# Editing a minibinder against a PemK/MazF family toxin

The target was a type II toxin-antitoxin system PemK/MazF family toxin from Paenibacillaceae.

Target sequence: MILGGETLSSFRKQEWNQGRSFKRGEVYFVKLPPEPQIGNETSKVMHGDHRVVVLYDSTYPRKTVTVVPITSLNNKLGQPKQTLPNDLKLFKTDYNNAGTPFKGTIMNDSLIKPEQIRTISRDYLERHVGEMLPEDMTQLDLRLISVLSLENTIQKLIERRVEELSRINDKDSAREMD

Starting binder sequence: PRRVDGEGSRDSEGYLQRFLRSYASRLGEDTPETKELARFVAEQIGLANMEPEDRALAERALR

Every structure and outcome here came from computational prediction, and none was measured in an experiment.

## Candidate 1: p.Ser9Ala/p.Phe19Asn

The starting binder served as the first reference. In its first helix, Ser9 grazed the target's Pro85 and Arg143, while Phe19 rested against Ile154, Gln155 and Ile158. The double edit came out behind in the prediction. No reliable pose emerged, and although losing the aromatic ring was a plausible cause, neither edit was tested alone.

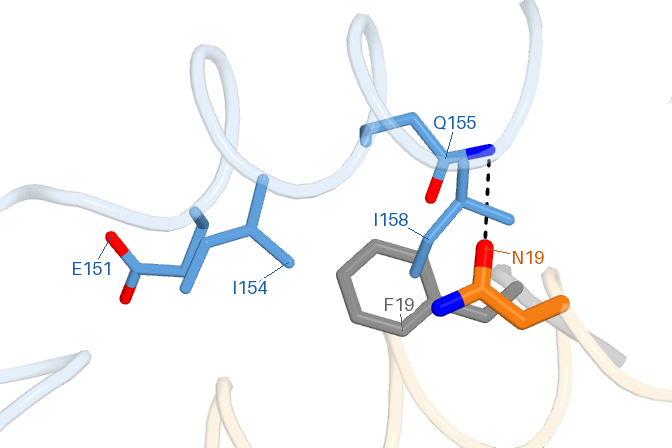
The p.Phe19Asn edit, with the old side chain gray, the new one orange, and target residues Glu151, Ile154, Gln155 and Ile158 blue. Dashes in these pictures mark polar contacts in a single prediction; some don't hold up in repeat predictions, and the text doesn't count them.

## Candidate 2: p.Tyr15Lys/p.Gln44Arg

Binder Tyr15, in the first helix, hydrogen-bonded to the backbone of target Leu142 and lay against Ile145 and Glu151. Gln44, in the binder's second helix, hydrogen-bonded to target Gln139 and touched Leu142. Predicted affinity was lower, and the binder's placement became uncertain. Two added positive charges may have suited the surroundings of that leucine poorly.

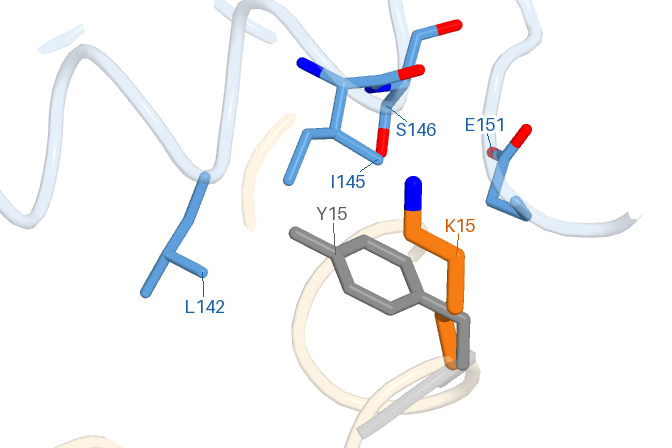
The p.Tyr15Lys edit, overlaid on the reference pose, with target Leu142, Ile145, Ser146 and Glu151.

## Candidate 3: p.Gly8Ala

Gly8, early in the binder's first helix, only brushed target Arg143. Alanine left predicted affinity about the same and was not kept. It made no lasting contact itself. Elsewhere, binder Phe40 reached target Leu142 while binder Glu13 lost its salt bridge to Arg143, changes that may have offset each other.

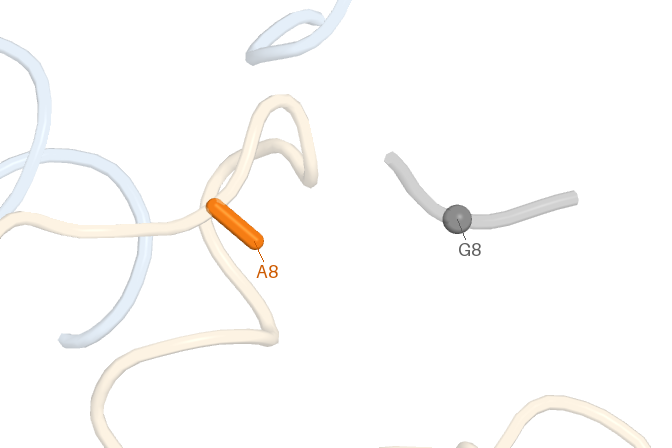
The p.Gly8Ala edit, with the old binder overlaid on the new pose and no target residue near enough to draw.

## Candidate 4: p.Phe40His

From the binder's second helix, Phe40 leaned on target Thr138. Histidine was computed to be unfavorable. There was no dependable pose to inspect, but a smaller, more polar ring probably covered this patch less well.

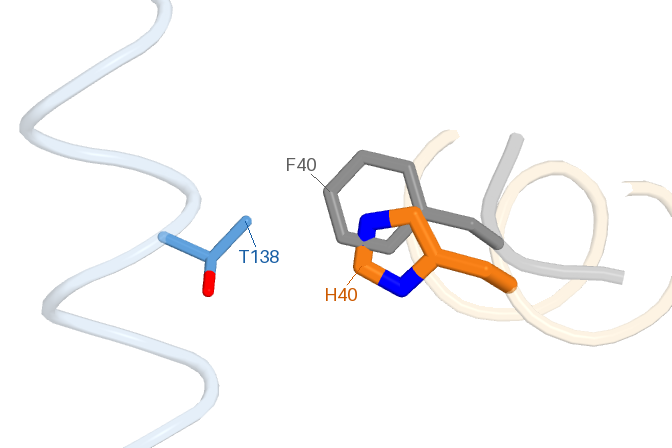
The p.Phe40His edit beside target Thr138.

## Candidate 5: p.Ser22Thr

Ser22, in the binder's first helix, hydrogen-bonded to target Gln155 and Glu159. Threonine came out far ahead in the prediction, and this candidate became the reference.

Thr22 kept the bond to Gln155 and traded the one to Glu159 for contact with target Ile158. Its extra methyl group likely supplied nonpolar packing while the hydroxyl still served a polar partner. Binder Arg18 also gained a hydrogen bond to target Asn152 and contact with Gln155, and binder Phe40 reached target Leu142, although binder Ser12 lost its backbone hydrogen bond to target Ser146.

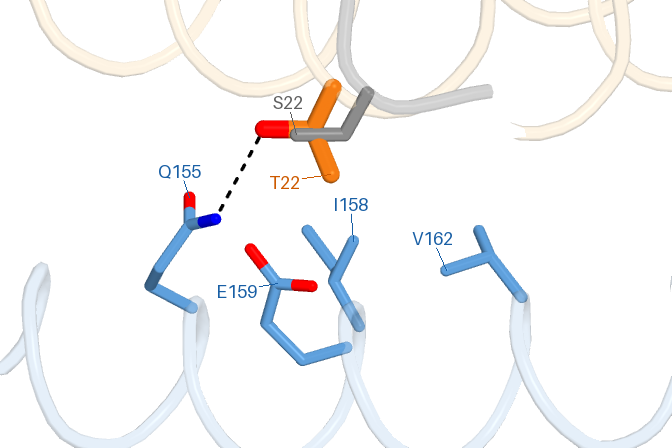
The p.Ser22Thr edit among target Gln155, Ile158, Glu159 and Val162.

## Candidate 6: p.Tyr23Leu

Next along the binder helix, Tyr23 covered target Ile158 and Val162. Leucine was predicted to weaken binding greatly. The complex could not be modelled with confidence, but the result suggested that hydrophobicity alone could not replace the reach and flat face of a ring.

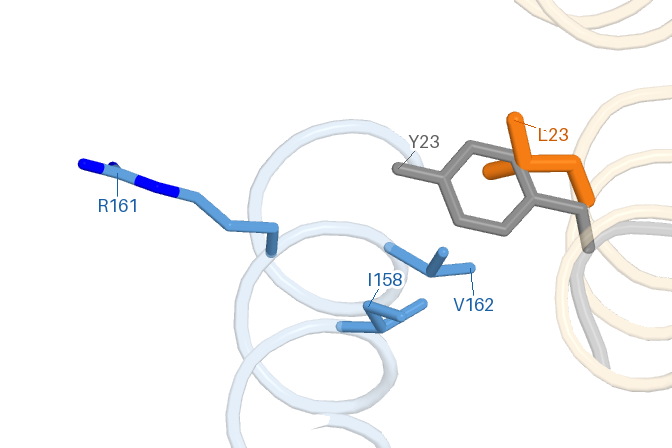
The p.Tyr23Leu edit facing target Ile158, Arg161 and Val162.

## Candidate 7: p.Leu27Ile

Late in the binder's first helix, Leu27 touched target Val162, Leu165 and Ser166. Its isomer came out behind in the prediction. Ile27 held on to Val162 and Leu165 but lost Ser166, perhaps because branching nearer the backbone changed its fit. New contacts elsewhere, from binder Glu7 to target Lys89 and from binder Asp11 to target Asn86 and Ser146, did not compensate.

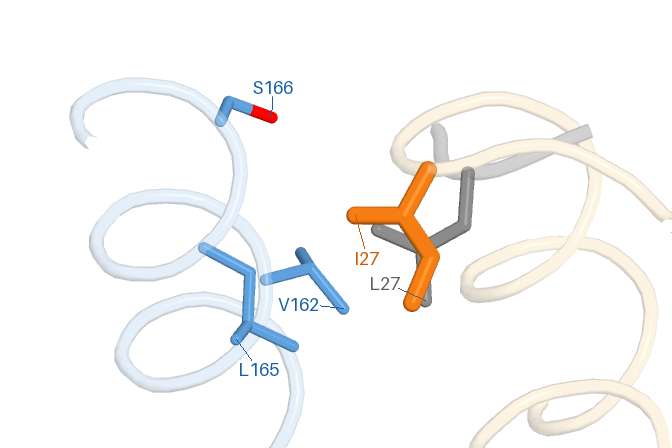
The p.Leu27Ile edit with target Val162, Leu165 and Ser166.

## Candidate 8: p.Tyr23Arg

Arginine replaced binder Tyr23, whose ring lay over target Ile158 and Val162. Predicted affinity was much lower, with no trustworthy pose. A positive charge was probably a poor match for this nonpolar patch, especially with target Arg161 nearby.

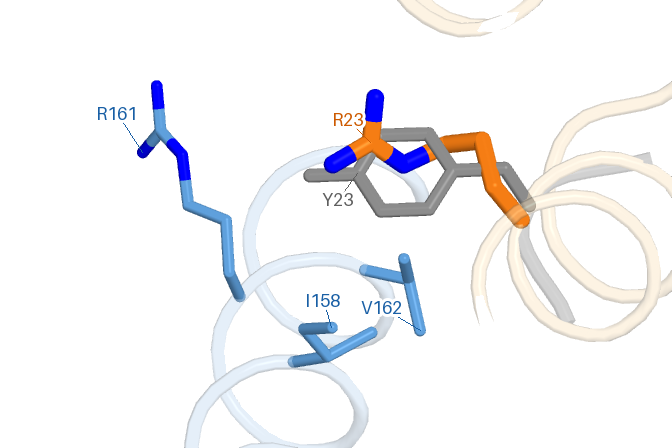
The p.Tyr23Arg edit, overlaid on the reference pose, with target Ile158, Arg161 and Val162.

## Candidate 9: p.Tyr15Asn

Binder Tyr15 still hydrogen-bonded to the backbone of target Leu142 and sat against Ile145 and Glu151. Asparagine was computed to be highly unfavorable. Its contacts could not be established, but it was likely too short to reach that backbone or fill the space left by the ring.

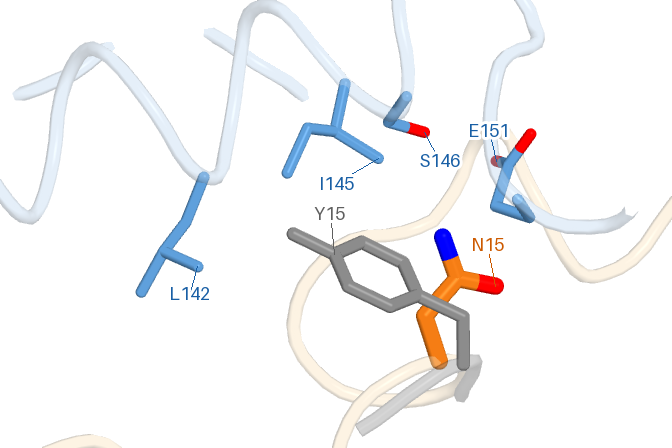
The p.Tyr15Asn edit, overlaid on the reference pose, near target Leu142, Ile145, Ser146 and Glu151.

## Candidate 10: p.Phe19Thr/p.Arg26Asn

Both edits fell in the binder's first helix, where Phe19 met target Ile154, Gln155 and Ile158, and Arg26 lay along Val162. The pair came out far behind in the prediction and gave no reliable structure. Both shorter, polar side chains could have cost packing, and their effects could not be separated.

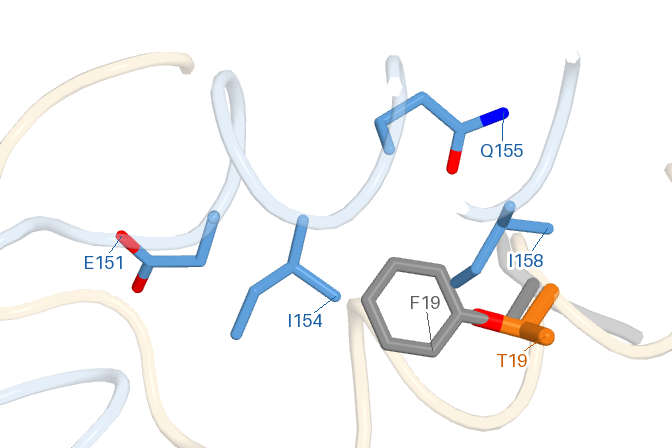
The p.Phe19Thr edit with target Glu151, Ile154, Gln155 and Ile158.

## Candidate 11: p.Thr22Asp

Binder Thr22 combined a hydrogen bond to target Gln155 with packing against Ile158. With aspartate there, predicted affinity was far lower. The pose was uncertain, but aspartate lacked the methyl group and may have been repelled by target Glu159.

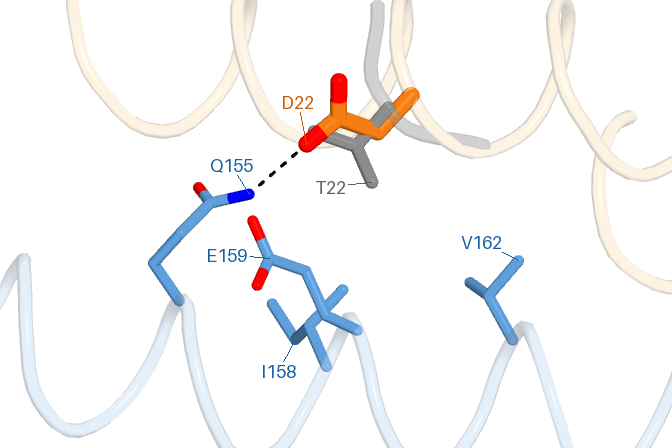
The p.Thr22Asp edit near target Gln155, Ile158, Glu159 and Val162.

## Candidate 12: p.Asp11Arg/p.Thr31Tyr

Neither Asp11, in the binder's first helix, nor Thr31, in the loop after it, had a consistent target partner. Together the edits were predicted to strengthen binding, and both entered the reference.

Tyr31 settled against target Leu165, while Arg11 made no stable contact. Binder Glu33 left Leu165 for a salt bridge with target Arg161, and binder Ser12 gained contact with target Arg143. The new ring plausibly extended the nonpolar interface, though no candidate isolated either edit.

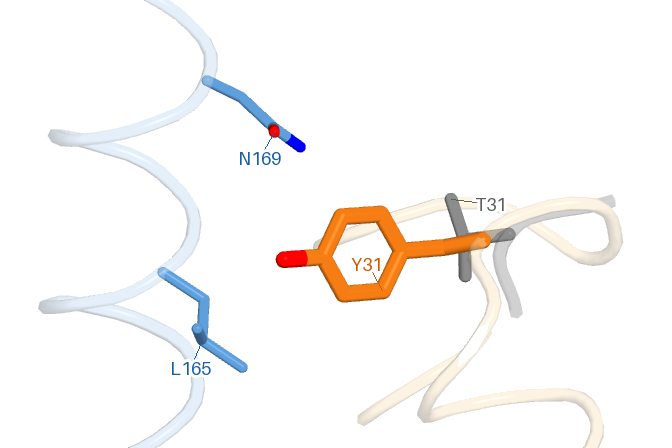
The p.Thr31Tyr edit beside target Leu165 and Asn169.

## Candidate 13: p.Arg26Leu

In this reference, binder Arg26 touched target Val162 and formed a salt bridge with Glu163. Leucine was computed to be strongly unfavorable, and the binder could not be placed reliably. Arginine probably suited the site by offering both a long nonpolar stem and a charged tip.

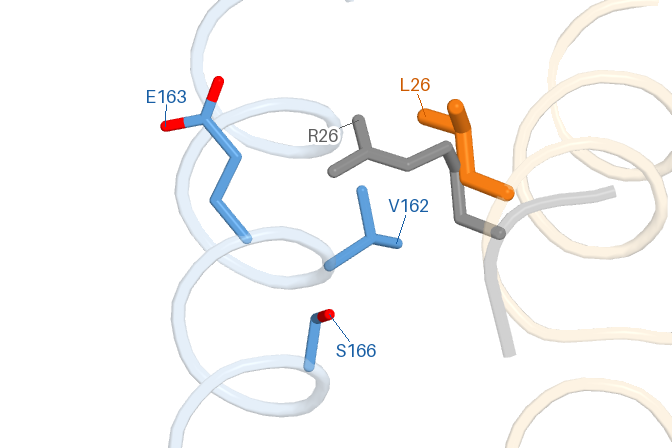
The p.Arg26Leu edit with target Val162, Glu163 and Ser166.

## Candidate 14: p.Phe19Ile/p.Glu33Phe

Binder Phe19 rested on target Ile154, Gln155 and Ile158, and Glu33, in the binder's second helix, paired with target Arg161. The edits were predicted to weaken binding sharply, leaving no credible pose. Phenylalanine could not form the salt bridge, and isoleucine may have underfilled the ring's site, so either edit could have been responsible.

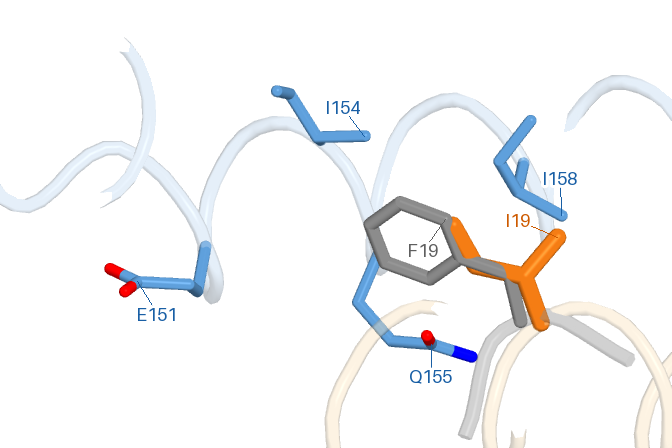
The p.Phe19Ile edit among target Glu151, Ile154, Gln155 and Ile158.

## Candidate 15: p.Tyr23Phe

This edit removed the hydroxyl from binder Tyr23, which contacted target Ile158 and Val162. The candidate came out behind in the prediction. Phe23 preserved that packing, possibly explaining why it cost less than leucine or arginine had. However, the salt bridge from binder Glu33 to target Arg161 disappeared, hinting that the hydroxyl helped organize nearby polar groups.

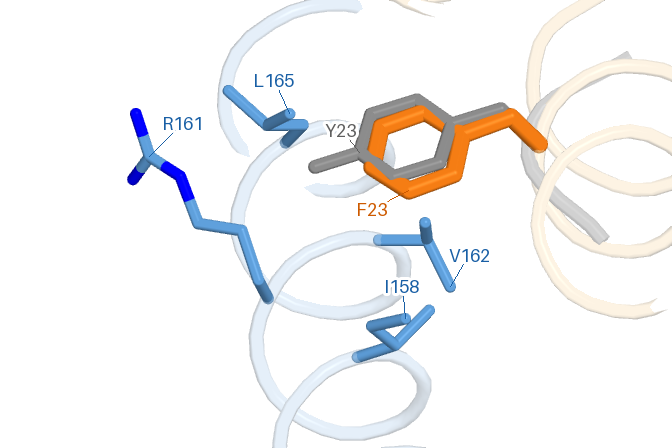
The p.Tyr23Phe edit facing target Ile158, Arg161, Val162 and Leu165.

## Candidate 16: p.Glu13Leu

Glu13, in the binder's first helix, hydrogen-bonded to target Gln139, touched Leu142 and formed a salt bridge with Arg143. Predicted affinity was higher with leucine, which was carried into the reference. Leu13 retained only the Leu142 contact, so the contacts alone did not explain the gain. A nonpolar, helix-favoring residue may have been worth more here than polar bonds that compete with water.

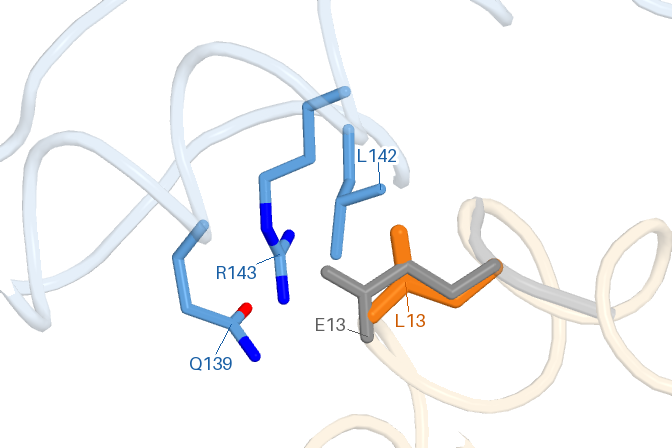
The p.Glu13Leu edit with target Gln139, Leu142 and Arg143.

## Candidate 17: p.Tyr15Phe/p.Thr22Val

Each edit removed a binder hydroxyl: Tyr15 had hydrogen-bonded to the backbone of target Leu142, and Thr22 to target Gln155. The combination was computed to be unfavorable. Phe15 still touched target Ile145 and Glu151, and Val22 met Ile158 and Val162, but those hydrogen bonds vanished, as did the one from binder Arg18 to target Asn152. Packing apparently could not make up the loss, though each edit's share remained unknown.

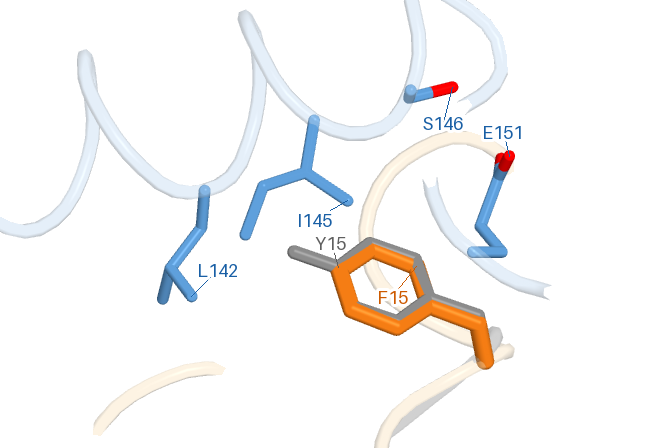
The p.Tyr15Phe edit near target Leu142, Ile145, Ser146 and Glu151.

## Candidate 18: p.Leu16Phe/p.Phe40Leu

Binder Leu16, in the first helix, touched target Leu142, and binder Phe40 spanned target Thr138 and Leu142. Swapping their side chains put the candidate far behind in the prediction. Phe16 still met Leu142, but Leu40 had no persistent hold on the target. Leucine may have fallen short at position 40, or the ring may have crowded position 16.

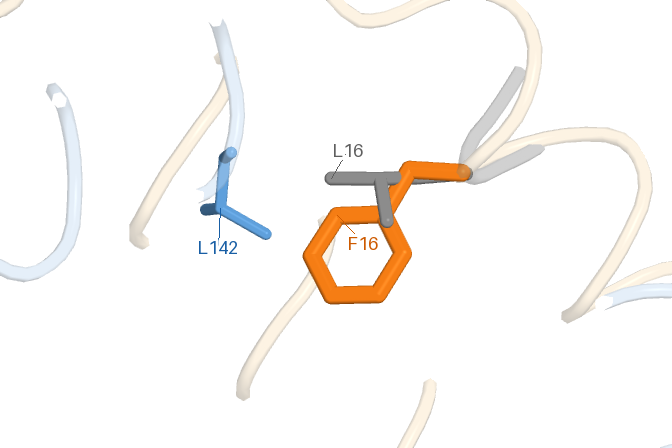
The p.Leu16Phe edit beside target Leu142.

## The best design

Candidate 16 was the best overall and came out far ahead of the start in the prediction. It carried p.Asp11Arg/p.Glu13Leu/p.Ser22Thr/p.Thr31Tyr, and its interface was modelled with confidence.

Final binder sequence: PRRVDGEGSRRSLGYLQRFLRTYASRLGEDYPETKELARFVAEQIGLANMEPEDRALAERALR

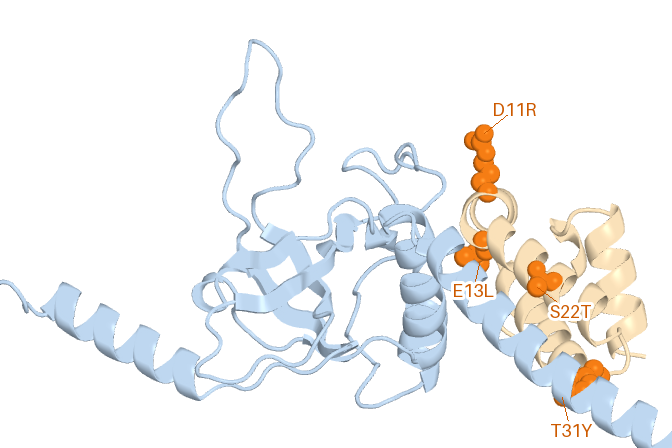
The whole final complex, with the target pale blue, the binder pale orange, and side chains that differ from the start as orange spheres.

## What this target wants from a binder

The predictions favored a binder helix that covered the target's nonpolar residues from Leu142 to Leu165 while keeping key hydrogen bonds. Aromatic residues on the binder appeared central: Tyr15 against target Ile145 and the Leu142 backbone, Phe19 over Ile154 and Ile158, and Tyr23 over Ile158 and Val162. The evidence for Phe19 came only from paired edits.

Around these, the preferred binder residues were threonine at 22, offering both a hydroxyl and a methyl group, a long, positive arginine at 26, and leucine at 27. Target Leu142 was best served by binder Leu13, Leu16 and Phe40, with binder Gln44 bonding to nearby target Gln139. Binder Tyr31, which reached target Leu165, was favored jointly with Arg11.

The predictions argued against replacing the interface rings with smaller or charged side chains, placing an acid at binder position 22, shortening Arg26, or removing the hydroxyl at 23 or those at 15 and 22 together. Even so, polar contacts were not always worth keeping: at binder position 13, the predictions preferred leucine to a salt-bridging glutamate.